User: How does a small protein grip both an exposed strand edge, which offers backbone hydrogen bonds, and a neighboring helix that mixes nonpolar patches with charges? That is the problem posed by this site on a Bet v I/Major latex protein domain-containing protein from Crotonoideae.

The target sequence is: MAFVTANAGVKVNIKSQPDAFWTHIQLSTNWFRVAVPDLYTSIVLPDPSNSAVRTVTYGQSSQNIKSSTESITENSQAKLTYTITAGDILQKYKVNTFQATILYPNDKWVEWNWTYNYLPEDQKNVIDLDADIAEIAVKTLAKLDNYLKKQ

The starting 65-residue minibinder is: MTEKQKEYLKVFQERKQKISDKIEELLEELAEDDGDIEVEPDLKAVVKDNNKVEFEFEKYFSYKK

Structure prediction before any mutation:
Amino acid sequence: MAFVTANAGVKVNIKSQPDAFWTHIQLSTNWFRVAVPDLYTSIVLPDPSNSAVRTVTYGQSSQNIKSSTESITENSQAKLTYTITAGDILQKYKVNTFQATILYPNDKWVEWNWTYNYLPEDQKNVIDLDADIAEIAVKTLAKLDNYLKKQ
Amino acid sequence: MTEKQKEYLKVFQERKQKISDKIEELLEELAEDDGDIEVEPDLKAVVKDNNKVEFEFEKYFSYKK
Repeated sequence: MAFVTANAGVKVNIKSQPDAFWTHIQLSTNWFRVAVPDLYTSIVLPDPSNSAVRTVTYGQSSQNIKSSTESITENSQAKLTYTITAGDILQKYKVNTFQATILYPNDKWVEWNWTYNYLPEDQKNVIDLDADIAEIAVKTLAKLDNYLKKQ
Repeated sequence: MTEKQKEYLKVFQERKQKISDKIEELLEELAEDDGDIEVEPDLKAVVKDNNKVEFEFEKYFSYKK
């Protein structure tokens, strides 16, 4: 059976200091809830000794995605990459894999890109996924930017 | 285009419409906090093997007060 590979993403214009913005992305386990509390109810480490795996509980600002367990596989000056290992993104949308990458290549635009695979028989389940991730991504980036501009 | 390819295209067009509508909604909501917001969504779909197709979408959205 052939999987469909889907890619999507958003680029958001950032006005705060690039180095500060990127540092807060790299420390997102701590800063996303602080900067965007209506979107991130909690971000916890299921194993406190393993900071690469986190469970996110989304708040009322995310209309359709309420939970995500994420494994951070890269966190560098160049990019932050994570895979989804549990939660609504896999279960509700019936995707087999989900990986996302946040990049800040040019000091003006932050990119949040994701890729997933689904079976054609599950196509009705994925119709809203890009929009639902984009809600999280755009709100996170824009509100973090606004938080940093006000500091 | 085969019937399967038409089905994949239909899904892609729905994805395109949904993300576009969402971005427009978000720009209006977020402009209350930040005056200027620019967002560029992009999408792609690739089927390999028997029904290979590739679809792409990019668009620039902005809101200025």

Expert: The binder lays its helix along the target's helix and pairs its first strand with the target's edge strand. All the structures and binding outcomes here are computed, not measured. Each trial makes substitutions in the running best binder, initially the starting design.

User: Binder V11 packs against target Q123 and I127, while R15 forms a salt bridge with target D130 and hydrogen bonds to Y116 and the N7 backbone. Any predicted binding penalty from V11N/R15W?

Expert: Yes, a large predicted penalty, and the binder shifts. N11 hydrogen bonds to target Q123 and K124, but W15 keeps only a hydrogen bond to D130. Losing arginine's charge and multiple donors is a plausible cause, though V11N may contribute.

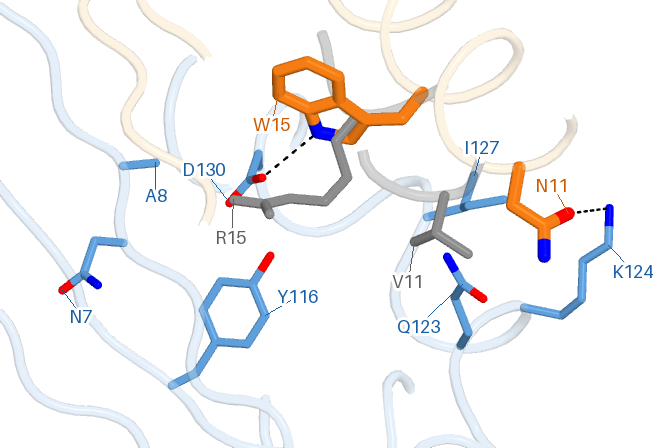
V11N/R15W near target N7, Y116, Q123 and D130, with old side chains gray, new ones orange and target residues blue. The close-ups each come from a single predicted structure, whose polar contacts are dashed; only those that persist from model to model count as bonds in the text.

User: In the binder helix, I23 grazes target V10, and L26 rests on target E135, V138 and K139. Is I23D/L26Y predicted to bind less or more avidly than the running best?

Expert: Far less avidly, by prediction. No reliable pose emerges, so the new contacts are unknown. A charge facing a nonpolar patch and a bulky ring replacing leucine could each be responsible.

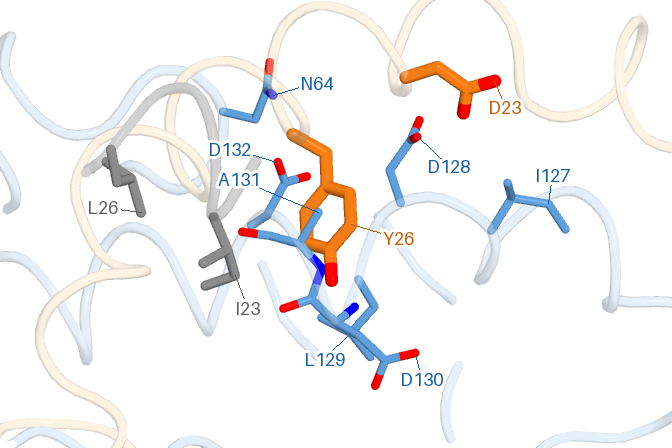
I23D/L26Y laid onto the earlier design's pose, with target I127, D130 and A131.

User: Binder K22 touches target A131 and pairs with E135, and R15 has its three polar links. Would R15P/K22Y be expected to bind less well?

Expert: Yes, much weaker binding is predicted, again without a trustworthy pose. Proline removes arginine's bonding groups and probably distorts the helix, while tyrosine gives up lysine's charge.

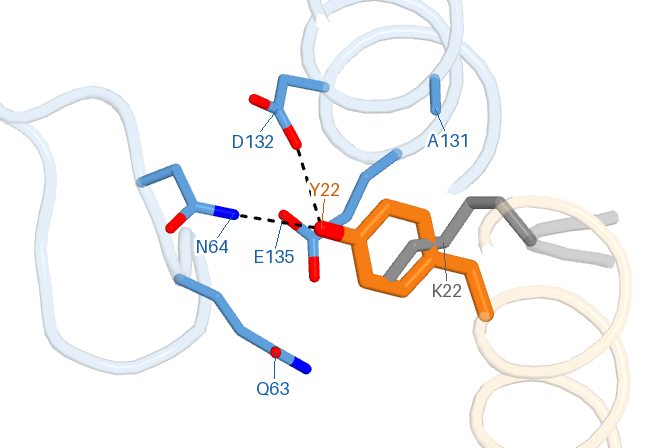
K22Y beside target A131 and E135.

User: Binder D36, on the first strand, only brushes target K15. Does R15T/D36E, which also replaces the arginine bridging to target D130, improve predicted binding, or is it a liability?

Expert: It's a large predicted liability, with a shifted pose. T15 hardly reaches target I127 and D130, and E36 remains marginal. Every pair that removes R15 fares badly, suggesting that its reach and charge matter, although it never changes alone.

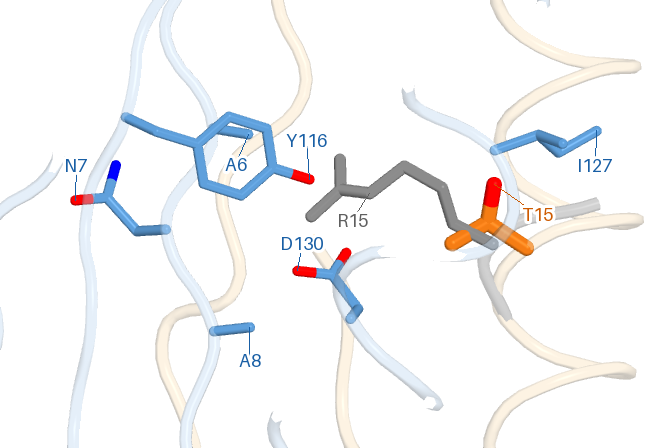
R15T with target N7, Y116, I127 and D130.

User: Binder K18 lies on target I127 and pairs with D128, and L30 touches target K143. Would K18R/L30M disrupt modelled binding?

Expert: No, predicted binding looks undisturbed. R18 preserves the salt bridge, and M30 lies against target K139 and K143. Both substitutions retain the original chemical character, which probably explains the tie. The starting design remains the running best.

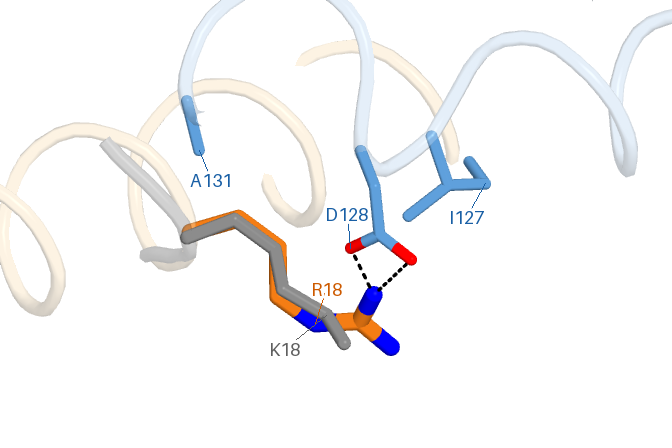
K18R beside target I127 and D128.

User: Binder K44 pairs its backbone with target N7, and K22 has its salt bridge to target E135. Any penalty from K22Y/K44R?

Expert: Yes, a penalty is predicted. R44 keeps the backbone bond. Y22 packs against target E135 and hydrogen bonds to it, but cannot pair charges, and binder E29 loses its bridge to target K139. Weaker electrostatic attraction along the helix may be the cost.

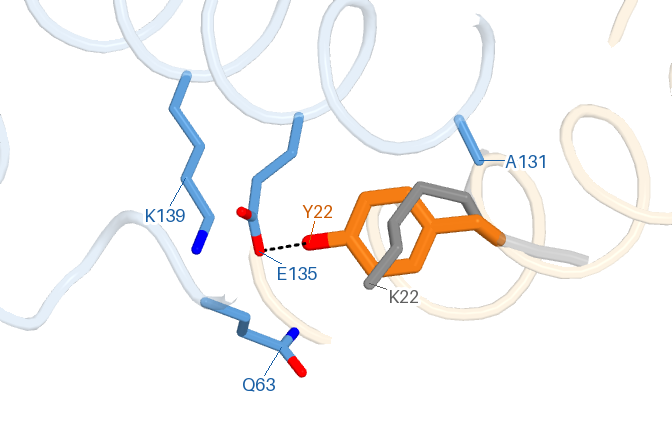
K22Y with target Q63, A131, E135 and K139.

User: On the binder strand, D42 makes a backbone bond with target G9, and K48 skims target F3. Is D42W/K48F predicted to be a less or more avid binder?

Expert: More avid in the predictions, so it becomes the running best. W42 keeps the backbone bond, covers target N7, A8, G9 and N113, and hydrogen bonds to N113. Glycine has no side chain, which likely leaves room for the broad indole ring. F48 makes no persistent contact here, so W42 is the likelier contributor, though the two are not separated.

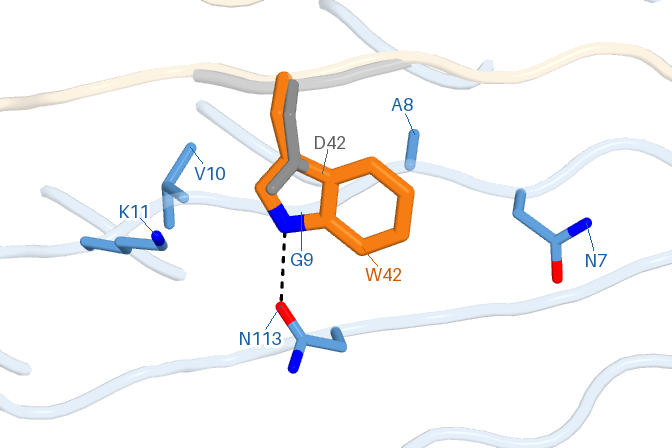
D42W with target N7, A8, G9 and N113.

User: Binder P41 lightly touches target G9 and V10, and A45 lightly touches target T5. Would P41Y/A45N be expected to bind less well?

Expert: Yes, far weaker binding is expected. The pose shifts, and neither new residue holds a target contact. Strand side chains alternate direction, so these two should point opposite W42, perhaps into space too tight for tyrosine or too nonpolar for asparagine.

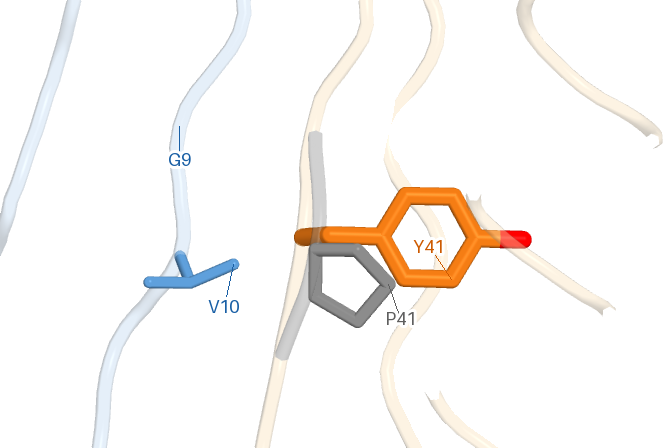
P41Y near target G9 and V10.

User: Binder E14 leans on target I127, and I19 on target D130, A131 and A134. Does E14N/I19V help or hurt?

Expert: Neither; it's predicted to be neutral and is not kept. N14 still meets target I127, and the shorter V19 loses only A134. That contact and the charge at binder position 14 both appear dispensable.

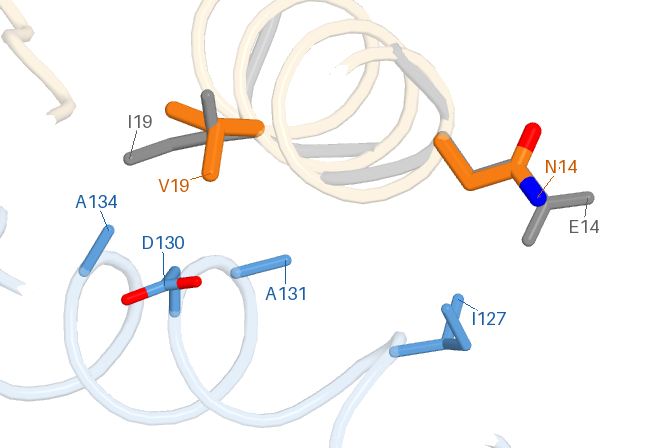
E14N/I19V with target I127, D130, A131 and A134.

User: In the running best, D34 pairs with target K143 and hydrogen bonds to N146, while V11 sits on target Q123 and I127. Would V11I/D34A disrupt predicted binding?

Expert: No, modelled binding is about the same, and the running best stands. I11 keeps both contacts, while A34 just grazes target N146 and K149. Polar links at this end of the helix may be worth little because water competes for them.

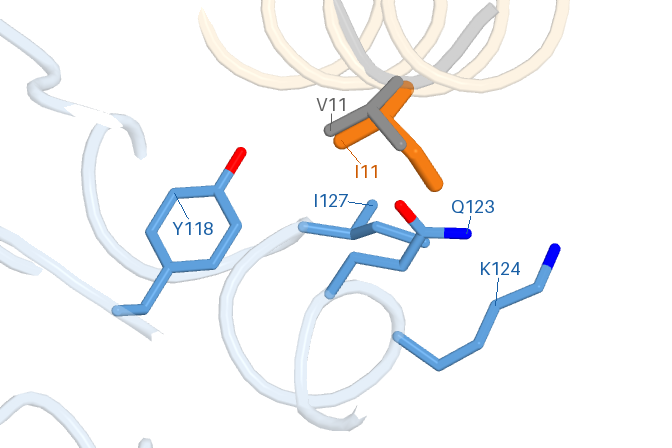
V11I beside target Q123 and I127.

User: Binder V39 packs against target V12 and V138, and W42 spans target N7 to G9 and N113. Any penalty from V39L/W42Y?

Expert: Yes, the predictions show a penalty. L39 keeps valine's partners, but Y42 loses target N7 and N113, retaining A8 and G9. The smaller ring probably covers this face less well, though leucine's lower strand preference could also count.

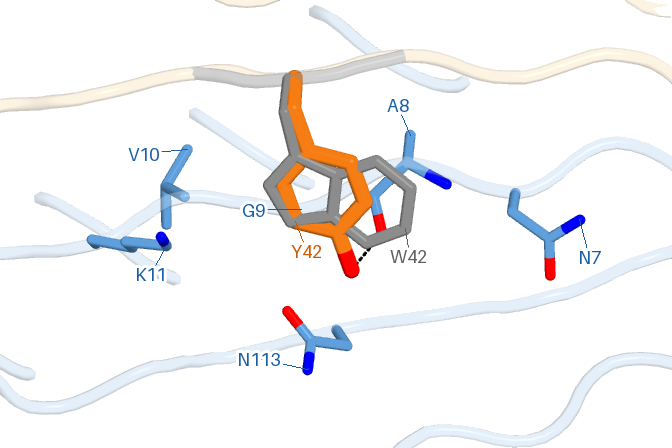
W42Y with target N7, A8, G9 and N113.

User: Y60, on the binder's second strand, touches target W109. With the ring over target G9 also changed, is W42Y/Y60W predicted to bind less or more avidly?

Expert: Less avidly, as modelled. W60 still touches target W109, while Y42 keeps its backbone bond but packs only against A8. Two losses sharing W42Y strengthen the case for tryptophan there, without proving it.

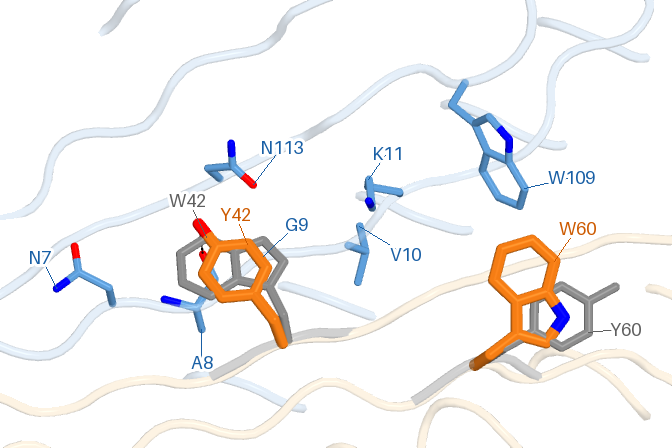
W42Y/Y60W with target A8, G9, W109 and N113.

User: Binder L30 meets target K143, while E38 pairs its backbone with target N13 and packs against N13 and W109. Is weaker binding expected from L30Y/E38D?

Expert: Yes, weaker binding is predicted. D38 retains those contacts, and Y30 adds target K139 and A142, but binder E29 and D34 lose their links to target K139 and N146. The ring may crowd its neighbors, or aspartate may suit the strand poorly.

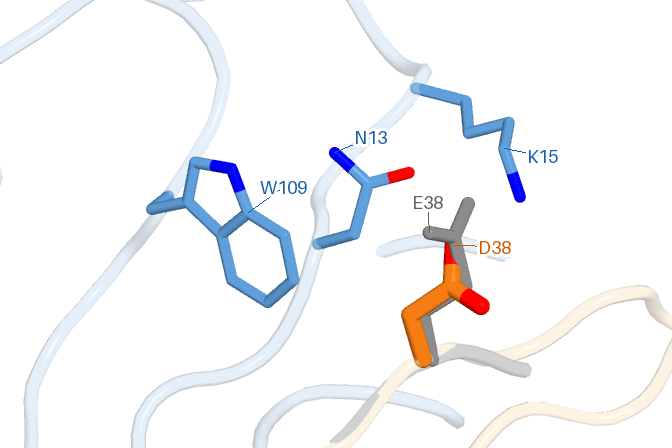
E38D beside target N13, K15 and W109.

User: Binder E14 rests on target I127, and Y60 on target W109. Is E14R/Y60D an improvement or a liability?

Expert: A predicted liability. R14 stays on target I127, whereas D60 has no lasting target contact. Since position 14 tolerates asparagine, losing the aromatic packing is the more obvious suspect, though arginine's positive charge cannot be excluded.

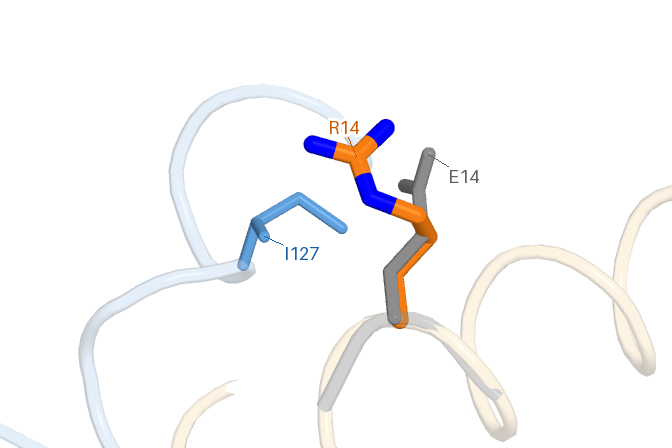
E14R next to target I127.

User: Binder E40 and K44 make backbone bonds with target K11 and N7, respectively, and E40 also packs against K11. Would E40Y/K44T disrupt computed binding?

Expert: Yes, predicted binding weakens. Both backbone bonds survive, Y40 reaches target W109, and T44 adds a hydrogen bond to N7. However, binder Y60 leaves W109, and W42 trades its hydrogen bond to target N113 for one to E111. The new ring may displace useful contacts, and it removes a negative charge beside target K11.

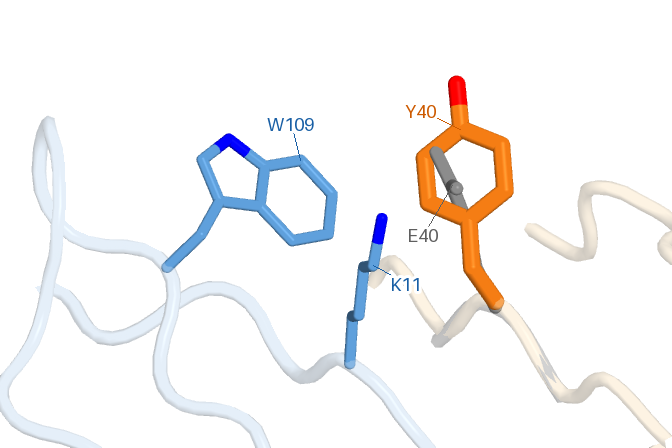
E40Y with target K11 and W109.

User: Binder D36 has a backbone hydrogen bond to target K15, and P41 grazes target G9 and V10. Any penalty from D36W/P41V?

Expert: None; it's a predicted bonus, and this becomes the running best. W36 and V41 make essentially the same contacts as their predecessors, so contacts don't explain the gain. Valine favors strands and is much smaller than the tyrosine tried there, so it may steady the binder's strand, but either substitution could be responsible.

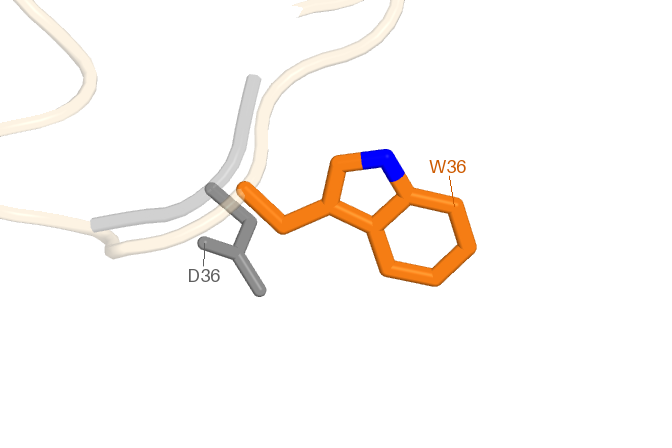
D36W, with no target residue close enough to be drawn.

User: Binder K16 has no regular target partner, and D34 now pairs with target K149. Is K16P/D34F computed to bind less or more avidly?

Expert: Less avidly, according to the predictions. F34 packs against target A142, K143 and N146, and P16 stays out of contact. Next door, binder R15 loses its bond to the target N7 backbone. Proline may distort the helix there, though F34 is not cleared.

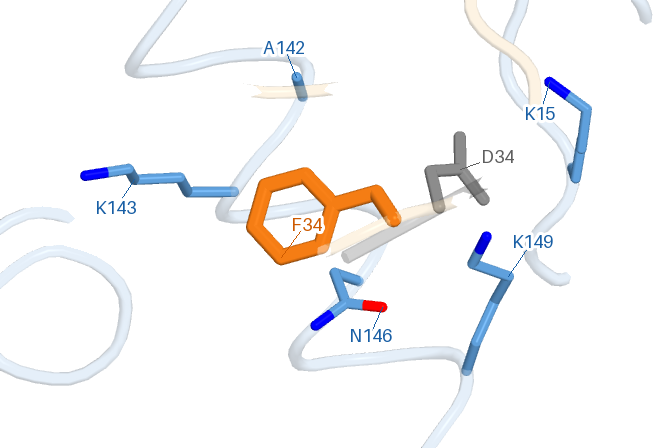
D34F with target A142, K143, N146 and K149.

User: With D34 bridging to target K149 and W36 bonded through its backbone to target K15, would D34L/W36P be expected to bind less well?

Expert: No, comparable binding is expected, and the running best is unchanged. L34 packs against target A142 and N146, while P36 loses the backbone bond. Unless these effects cancel, tryptophan is not essential at 36, which hints that P41V, or simply removing D36, underlies the earlier gain.

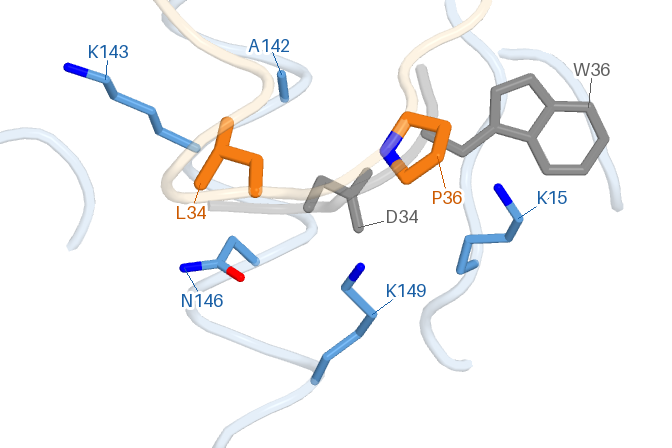
D34L/W36P with target K15, A142, N146 and K149.

User: Binder E14 touches target I127, and A45 brushes target V4, T5 and A6. Does E14Q/A45V improve predicted binding or impair it?

Expert: Neither; it's computed to be neutral and is not adopted. Q14 only skims target I127, and V45 adds a faint touch on Y118. Both contacts are light, and position 45 seems to accept a modest nonpolar side chain.

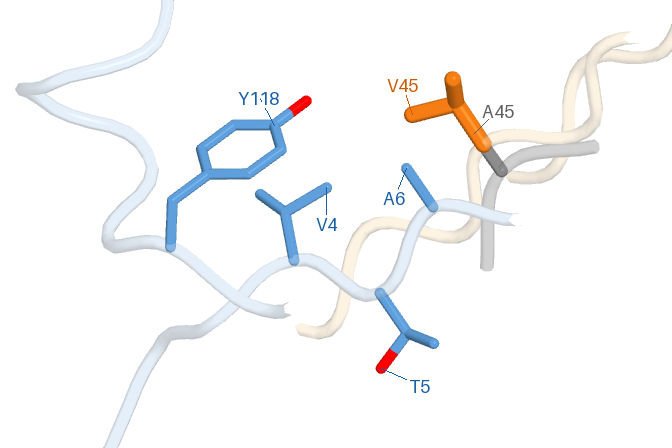
A45V near target V4, T5, A6 and Y118.

User: Which design is best overall?

Expert: The one carrying D36W/P41V/D42W/K48F, which is predicted to bind far better than the starting design and has a confidently modelled interface. All four substitutions lie on the binder's first strand, where F48 now packs against target F3 and pairs with its backbone.

Its sequence is: MTEKQKEYLKVFQERKQKISDKIEELLEELAEDDGWIEVEVWLKAVVFDNNKVEFEFEKYFSYKK

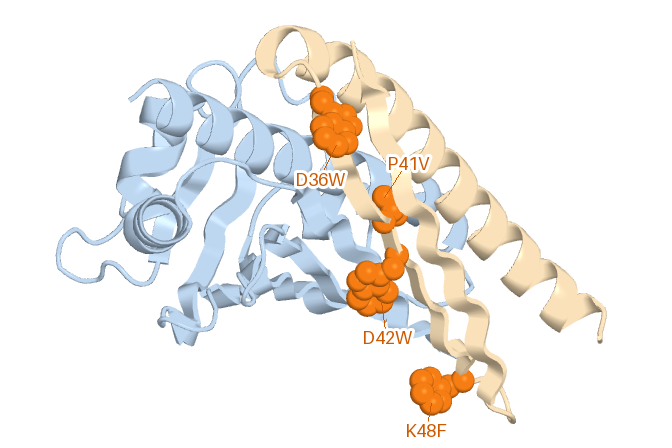
The whole final complex, with the target pale blue, the binder pale orange and side chains that differ from the start as orange spheres.

User: What does this target want from a binder?

Expert: The predictions favor a continuous strand pairing, with binder positions 38, 40, 42, 44, 46 and 48 bonding to the backbone of target N13, K11, G9, N7, T5 and F3. They favor tryptophan at 42, covering target G9 and reaching N113, compact nonpolar residues at 39, 41 and 45, glutamate at 40 beside target K11, and probably an aromatic residue at 60.

On the binder helix, they favor arginine at 15 for target D130, Y116 and the N7 backbone, and positive side chains at 18 and 22 for target D128 and E135. Aliphatic side chains suit 11, 19, 26 and 30, while 14, 34 and 36 look more permissive.

Because the substitutions come in pairs, individual blame is an inference. With that caution, the predictions argue against replacing R15, putting proline within the helix, placing aspartate at 23 or asparagine at 45, and introducing tyrosine at 22, 26, 30, 40, 41 or 42.